The target is a DUF302 domain-containing protein from Rhodocyclales. Its binding site combines two helical stretches, one of them rich in acidic side chains, with the loops beside them. The binder is an 86-residue helical minibinder. All the structures and binding effects here come from computation rather than measurement.

Target sequence: MQKKAAHRLRPLRRLATAALLAAFSAAAQAQIVEHLLEPTDLANARAALEDSIVAEGLMPASVSEFGDMLKRTAADLGHPADIYRDAVILTFCSAQVAGRMTSENPRHIALCPLSMALYNLPSEPQRVYLTYRLPATGTPGGAQAEALLGRIARRTAESLGLDGHRTIH

Starting binder: RELELYREFMRALSPEEREIFSRHLERERRLRREKGEVSEKELYRIFRELSLEAKDKKELKILNRIISKFREFMRALRALEAAERQ

At the start, the binder's helix 3 rests Tyr44 against target Ser159, and Arg48, Ser51 and Leu52 against target Pro39. Helix 4 runs from Leu60, beside target Gln126, past target Asn44 to a row of arginines facing target Glu50 and Asp51. Each step substitutes residues in the binder and is compared with the running best, initially this design.

The first step is Leu60Ile, and its predicted effect on target engagement is a reduction. Leu60 lies against target Gln126 in the running best, whereas the variant has no reliable bound arrangement. Isoleucine is just as hydrophobic but branches closer to the backbone, so shape or reach may matter here.

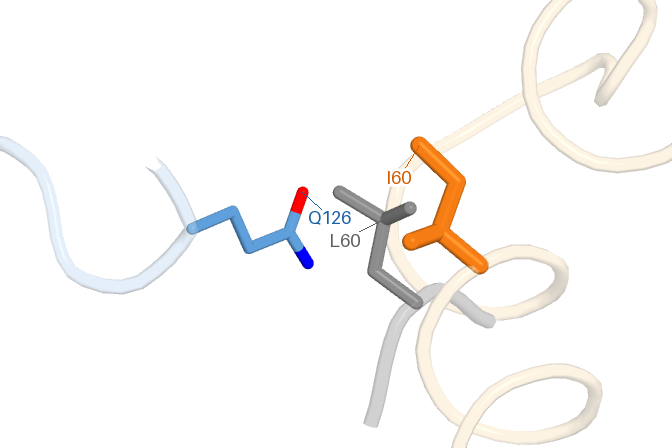
Leu60Ile beside target Gln126, with the old side chain in gray, the new one in orange and target residues in blue. Throughout, dashed lines are the polar contacts of just the one model drawn; only those that persist from model to model count as bonds in the text.

Arg71Leu/Arg75Phe versus the running best gives a large predicted advantage to the running best. Binder Arg71 lies over target Ala47 and Ala48, forms a salt bridge with Asp51 and hydrogen bonds to the Ser159 backbone. Arg75 pairs with target Glu50 and Asp51 and bonds to the Ala47 backbone. The variant cannot be placed with confidence, plausibly because hydrophobic side chains leave those carboxylates without partners, though the two effects cannot be separated.

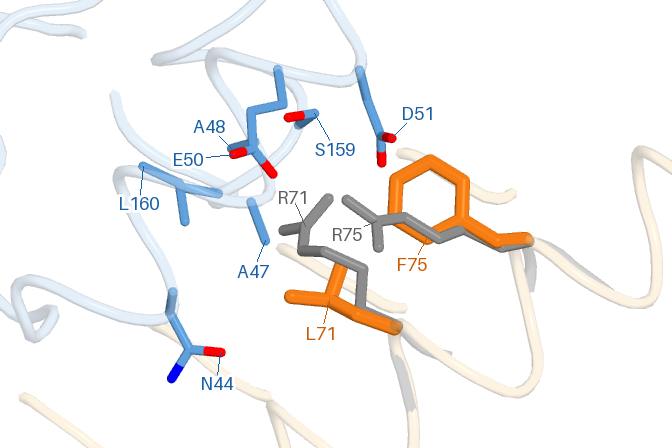
Arg71Leu/Arg75Phe laid onto the earlier pose, near target Ala47, Glu50, Asp51 and Ser159.

Carrying Leu60Ser, the modelled complex appears far less stable than the running best, and its geometry becomes uncertain. Serine is small and polar, so it probably cannot cover target Gln126 as leucine does.

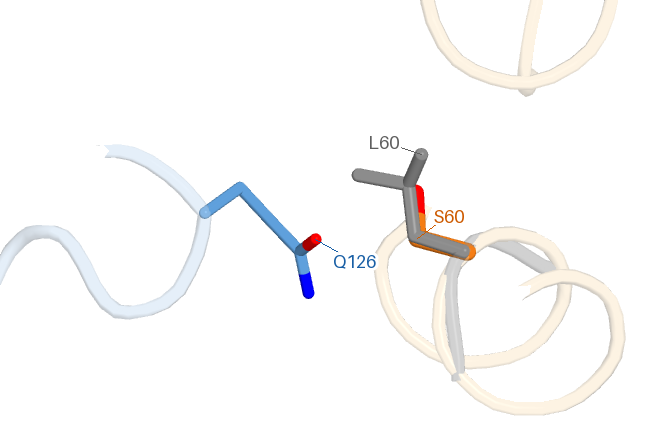
Leu60Ser overlaid on the earlier pose, with target Gln126.

Ser68Asn is predicted to weaken binding greatly. Binder Ser68, in helix 4, hydrogen bonds to target Asn44 through its backbone, and no convincing complex emerges with asparagine there. A backbone contact brings the helix close to the target, so the larger side chain may simply lack room.

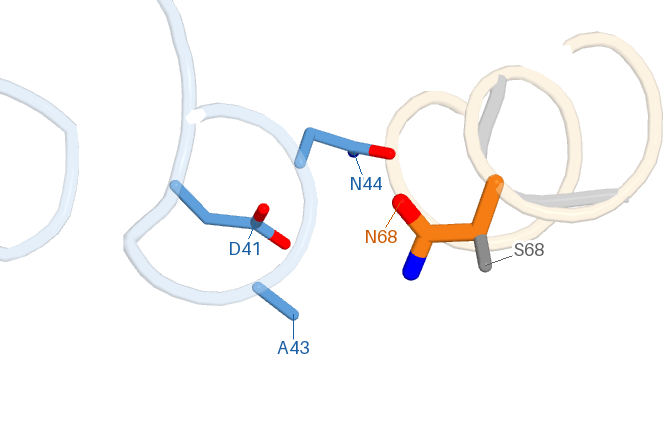
Ser68Asn superimposed on the earlier pose, near target Asp41, Ala43 and Asn44.

For Arg71Gln, predicted affinity declines, and the binder's placement is unresolved. Glutamine can still donate hydrogen bonds, but it is shorter and neutral. That suggests polarity alone cannot replace an arginine that pairs with target Asp51 while reaching the Ser159 backbone.

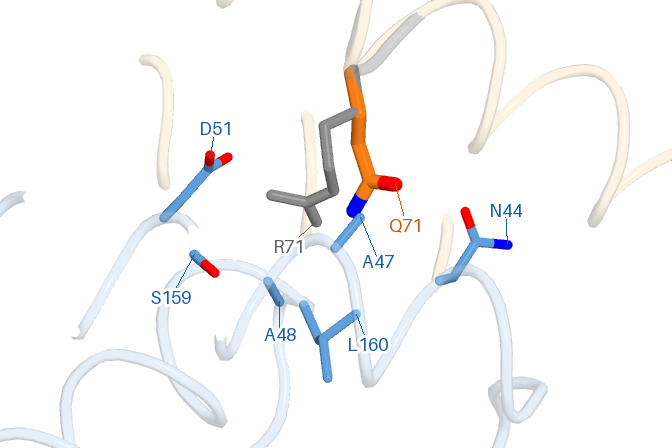
Arg71Gln laid onto the earlier pose, with target Ala47, Ala48, Asp51 and Ser159.

With Arg78Leu, computed target engagement is sharply reduced. Binder Arg78 sits further along helix 4, where its contact is a salt bridge to target Asp51. Leucine suits a helix but cannot pair with a carboxylate, and the variant has no dependable pose. Even this outlying charge seems to matter.

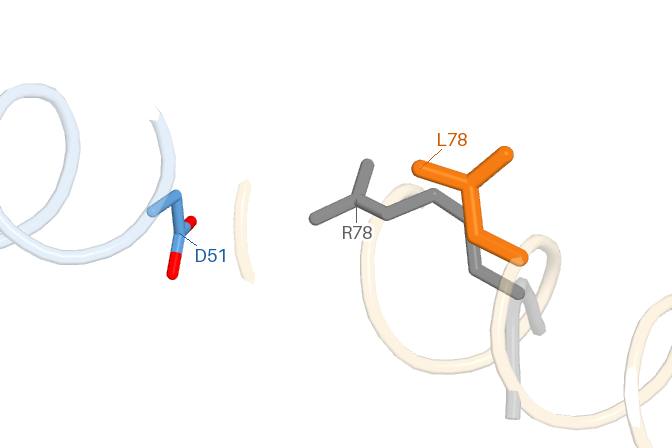
Arg78Leu and target Asp51.

Leu60Phe against the running best gives a large predicted advantage to the variant. Where leucine meets only target Gln126, phenylalanine also lies against Pro39 and Thr40. A broad, flat ring can bridge these loop residues, and aromatic rings pack well on proline, which likely explains the gain. Elsewhere, binder Arg48 picks up contact with target Gly161, while binder Asn64 gives up its hydrogen bond to Gln126. Phe60 is carried forward.

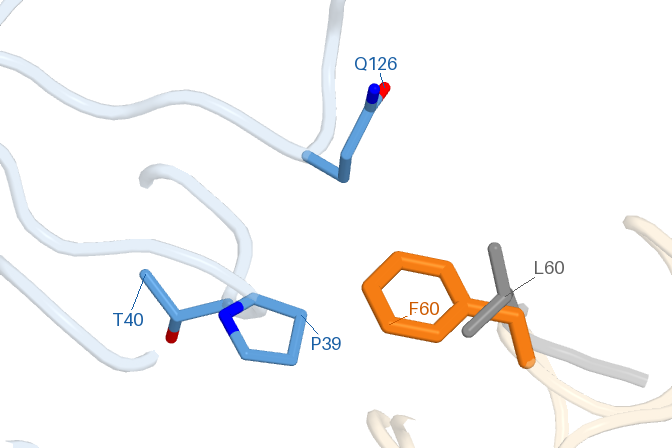
Leu60Phe with target Pro39, Thr40 and Gln126.

With Glu42Asp/Ser68Ala, the modelled complex appears much more stable than the running best. Binder position 42, in helix 3, has no persistent target contact with either residue, and Ala68 keeps the backbone hydrogen bond to target Asn44. The gains lie elsewhere: binder Arg48 bonds to the target Glu38 backbone and settles against Pro39, and binder Asn64 bonds to target Asp41. Alanine is small and favors helices, so it may help seat helix 4, but neither substitution can be credited alone. Both join the running best.

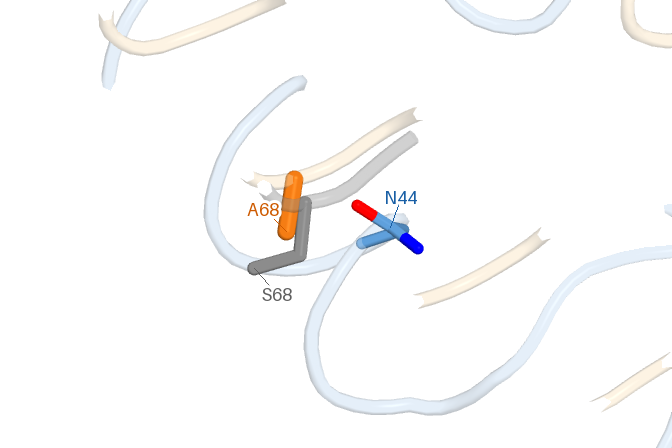
The Ser68Ala substitution beside target Asn44.

Phe60Asn/Arg78Asn is expected to weaken binding severely. The pair removes both the ring covering target Pro39, Thr40 and Gln126 and the charge facing target Asp51, leaving no trustworthy docked structure. A short, neutral amide is a poor stand-in for either, and either loss could be responsible.

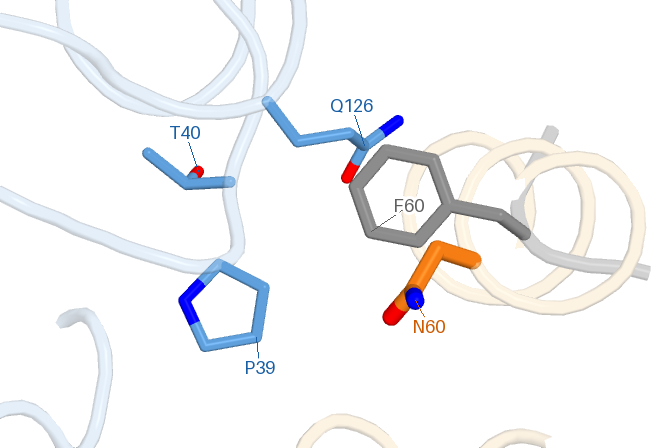
The Phe60Asn substitution with target Pro39, Thr40 and Gln126.

For Ala68Pro/Arg78Glu, predicted affinity falls steeply, and the binding mode is undetermined. Proline tends to distort a helix, here just where the binder's backbone meets target Asn44. Glutamate replaces the salt bridge to target Asp51 with a like charge. Both are plausible causes, and this step cannot distinguish them.

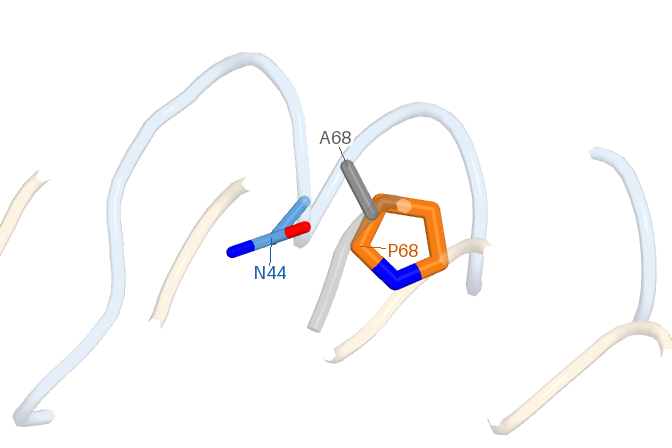
The Ala68Pro substitution next to target Asn44.

The predicted effect of Ile67Asp on engagement is a large reduction. Binder Ile67, in helix 4, presses against target Asn44, and with aspartate the binder finds no well-defined position. The likely costs are lost nonpolar packing and a negative charge brought up to an already acidic surface.

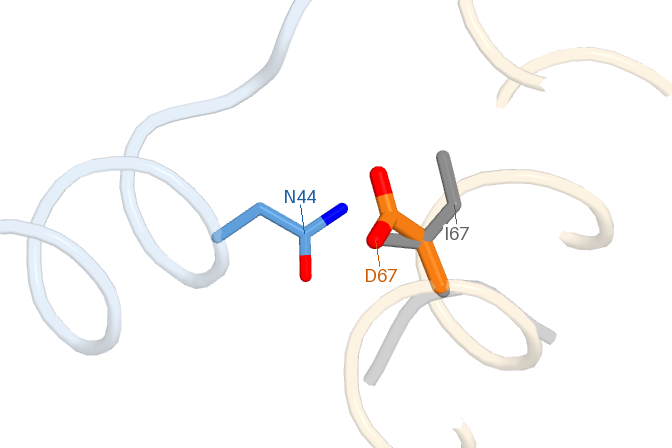
Ile67Asp and target Asn44.

Phe60Leu versus the running best leaves the running best far ahead in predicted binding. Restoring the original leucine loses target Pro39 and Thr40 and only grazes Gln126. Other contacts go too: the salt bridge from binder Lys41 to target Glu158, and the hydrogen bonds from binder Arg48 to the Glu38 backbone and from binder Arg71 to Ser159. The ring therefore seems to help hold the wider interface in place.

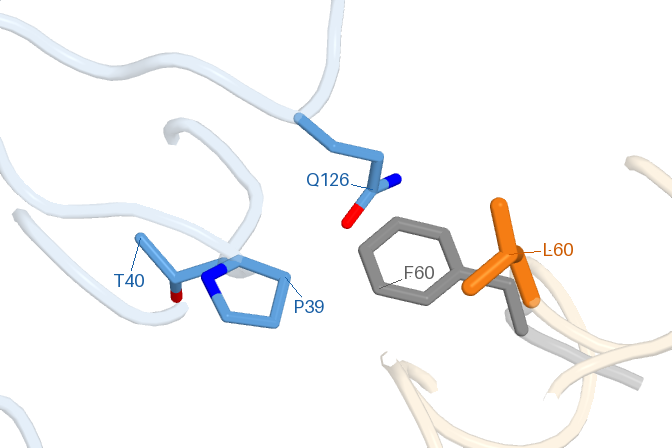
Phe60Leu with target Pro39, Thr40 and Gln126.

Carrying Tyr44Trp, the computed complex appears more stable than the running best. Both aromatic residues lie against target Ser159 from helix 3, and the only listed change in bonding is that binder Ala68 loses its backbone hydrogen bond to target Asn44. The contacts alone do not explain the improvement, though the larger indole may cover the surface better. Trp44 is kept.

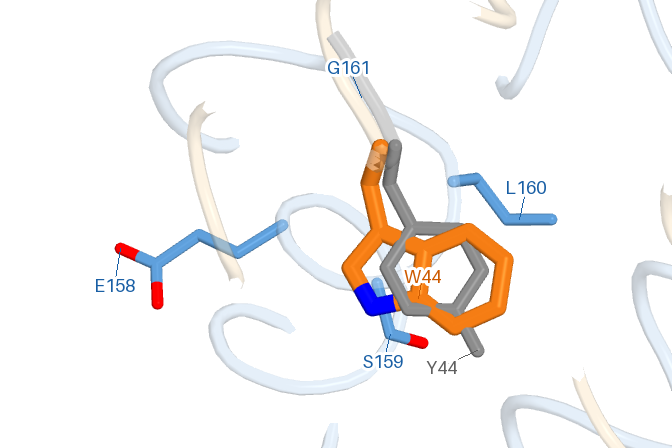
Tyr44Trp beside target Glu158, Ser159, Leu160 and Gly161.

Leu52Lys/Arg71Asn strongly weakens predicted binding. In the running best, binder Leu52 gives target Pro39 a hydrophobic partner, while Arg71 spans target Ala47, Ala48, Asp51 and Ser159. Lysine brings a charge to the proline, and asparagine is short and uncharged. No credible pose results, and the share due to Leu52Lys is unknown.

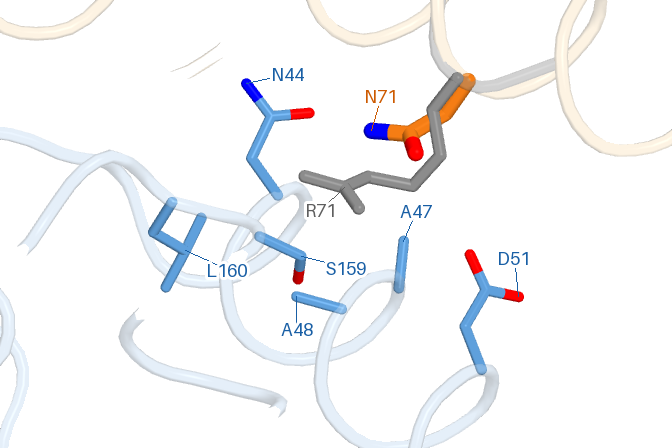
The Arg71Asn substitution laid onto the earlier pose, near target Ala47, Ala48, Asp51 and Ser159.

For Arg48Lys/Ile67Tyr, expected affinity drops far below the running best. Binder Lys48 still lies along target Pro39, Gly161 and Leu162, but lacks arginine's hydrogen bond to the Glu38 backbone. Tyr67 keeps target Asn44, reaches Leu160 and bonds to the Ser159 backbone, and binder Ser51 gains contact with Pro39. Meanwhile, binder Arg75 loses its bond to the target Ala47 backbone and its salt bridge to Glu50. The bulky tyrosine may shift helix 4, or the lysine may anchor helix 3 less well. Either way, new contacts do not guarantee a better design.

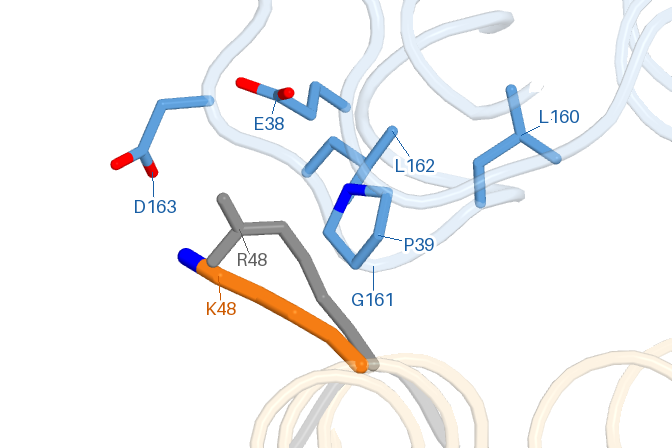
The Arg48Lys substitution with target Glu38, Pro39, Gly161 and Leu162.

Under Phe60Tyr/Arg71Lys, modelled engagement is greatly reduced, and the complex has no settled geometry. Both substitutions look conservative. However, tyrosine adds a hydroxyl to the ring fitted against target Pro39, Thr40 and Gln126, and lysine lacks the branched guanidinium group with which arginine can engage target Asp51 and Ser159 together. At least one of these differences appears to matter, or both in combination.

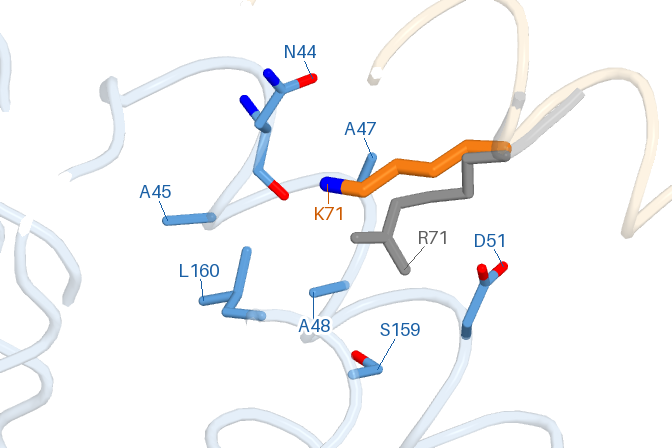
The Arg71Lys substitution overlaid on the earlier pose, near target Ala47, Ala48, Asp51 and Ser159.

Arg48Glu against the running best gives the running best a wide predicted lead. Binder Arg48 stretches over target Pro39, Gly161 and Leu162 and donates a hydrogen bond to the Glu38 backbone. Glutamate is shorter, cannot donate that bond and may be repelled by nearby acidic residues, which would fit the variant's lack of a clear docking position.

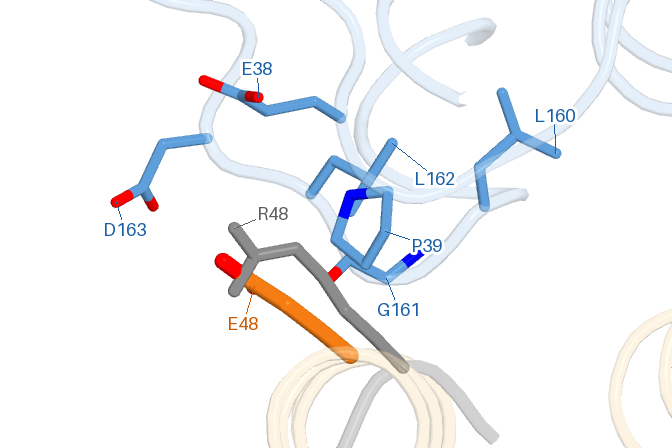
Arg48Glu among target Glu38, Pro39, Gly161, Leu162 and Asp163.

With Arg45Tyr/Ile67Ala, the modelled complex appears less stable than the running best. Binder position 45, in helix 3, only brushes target Gly161 with either residue, while Ala67 keeps little of isoleucine's contact with target Asn44. Binder Ser51 gains contact with Pro39 and Ala68 regains its backbone bond to Asn44, but binder Arg48 loses its bond to the Glu38 backbone. Thinner packing at position 67 is a reasonable explanation, although Arg45Tyr may contribute.

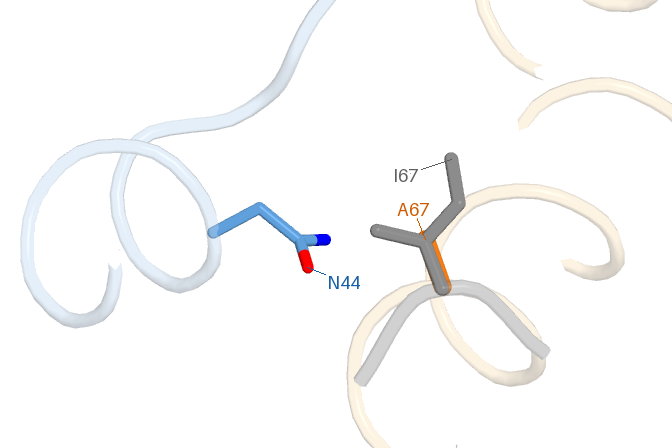
The Ile67Ala substitution beside target Asn44.

The best design overall carries Glu42Asp/Tyr44Trp/Leu60Phe/Ser68Ala. It is predicted to bind far better than the starting design, and its interface is modelled with confidence.

Final binder: RELELYREFMRALSPEEREIFSRHLERERRLRREKGEVSEKDLWRIFRELSLEAKDKKEFKILNRIIAKFREFMRALRALEAAERQ

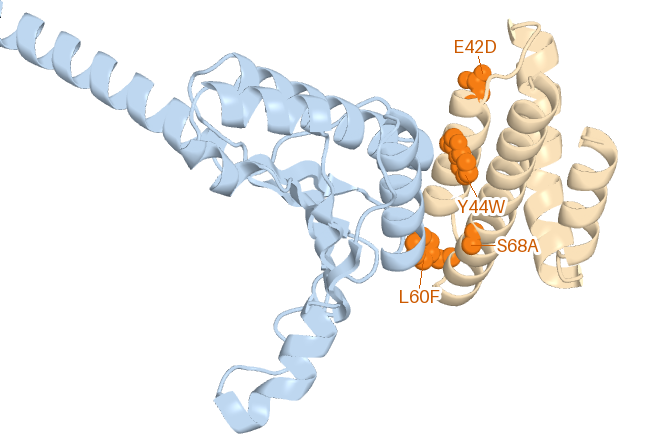
The whole final complex, with the target in pale blue, the binder in pale orange and side chains that differ from the start as orange spheres.

For this target, the predictions favor a binder that covers the loops with large side chains and meets the acidic helix with arginines. At the loops, that means phenylalanine at binder position 60, spanning target Pro39, Thr40 and Gln126, and tryptophan at 44 against Ser159. Arginine at 48 supplies both a long packing surface and a donor for the Glu38 backbone. Binder Leu52 on target Pro39, Lys41 paired with Glu158, and Asn64 bonded to Asp41 and Asn44 support these contacts, though none was tested alone.

Along helix 4, the predictions favor isoleucine at 67 against target Asn44, a small residue at 68, and arginines at 71, 75 and 78 around target Glu50 and Asp51. The evidence is direct for 71 and 78, while 75 was changed only in a pair. They disfavor aliphatic or small polar residues at 60, acidic residues at 48 or 67, a bulkier side chain at 68, and loss of positive charge opposite Asp51. Lysine should not be assumed to replace arginine, since both variants carrying that swap, each with a second substitution, are predicted to bind much worse.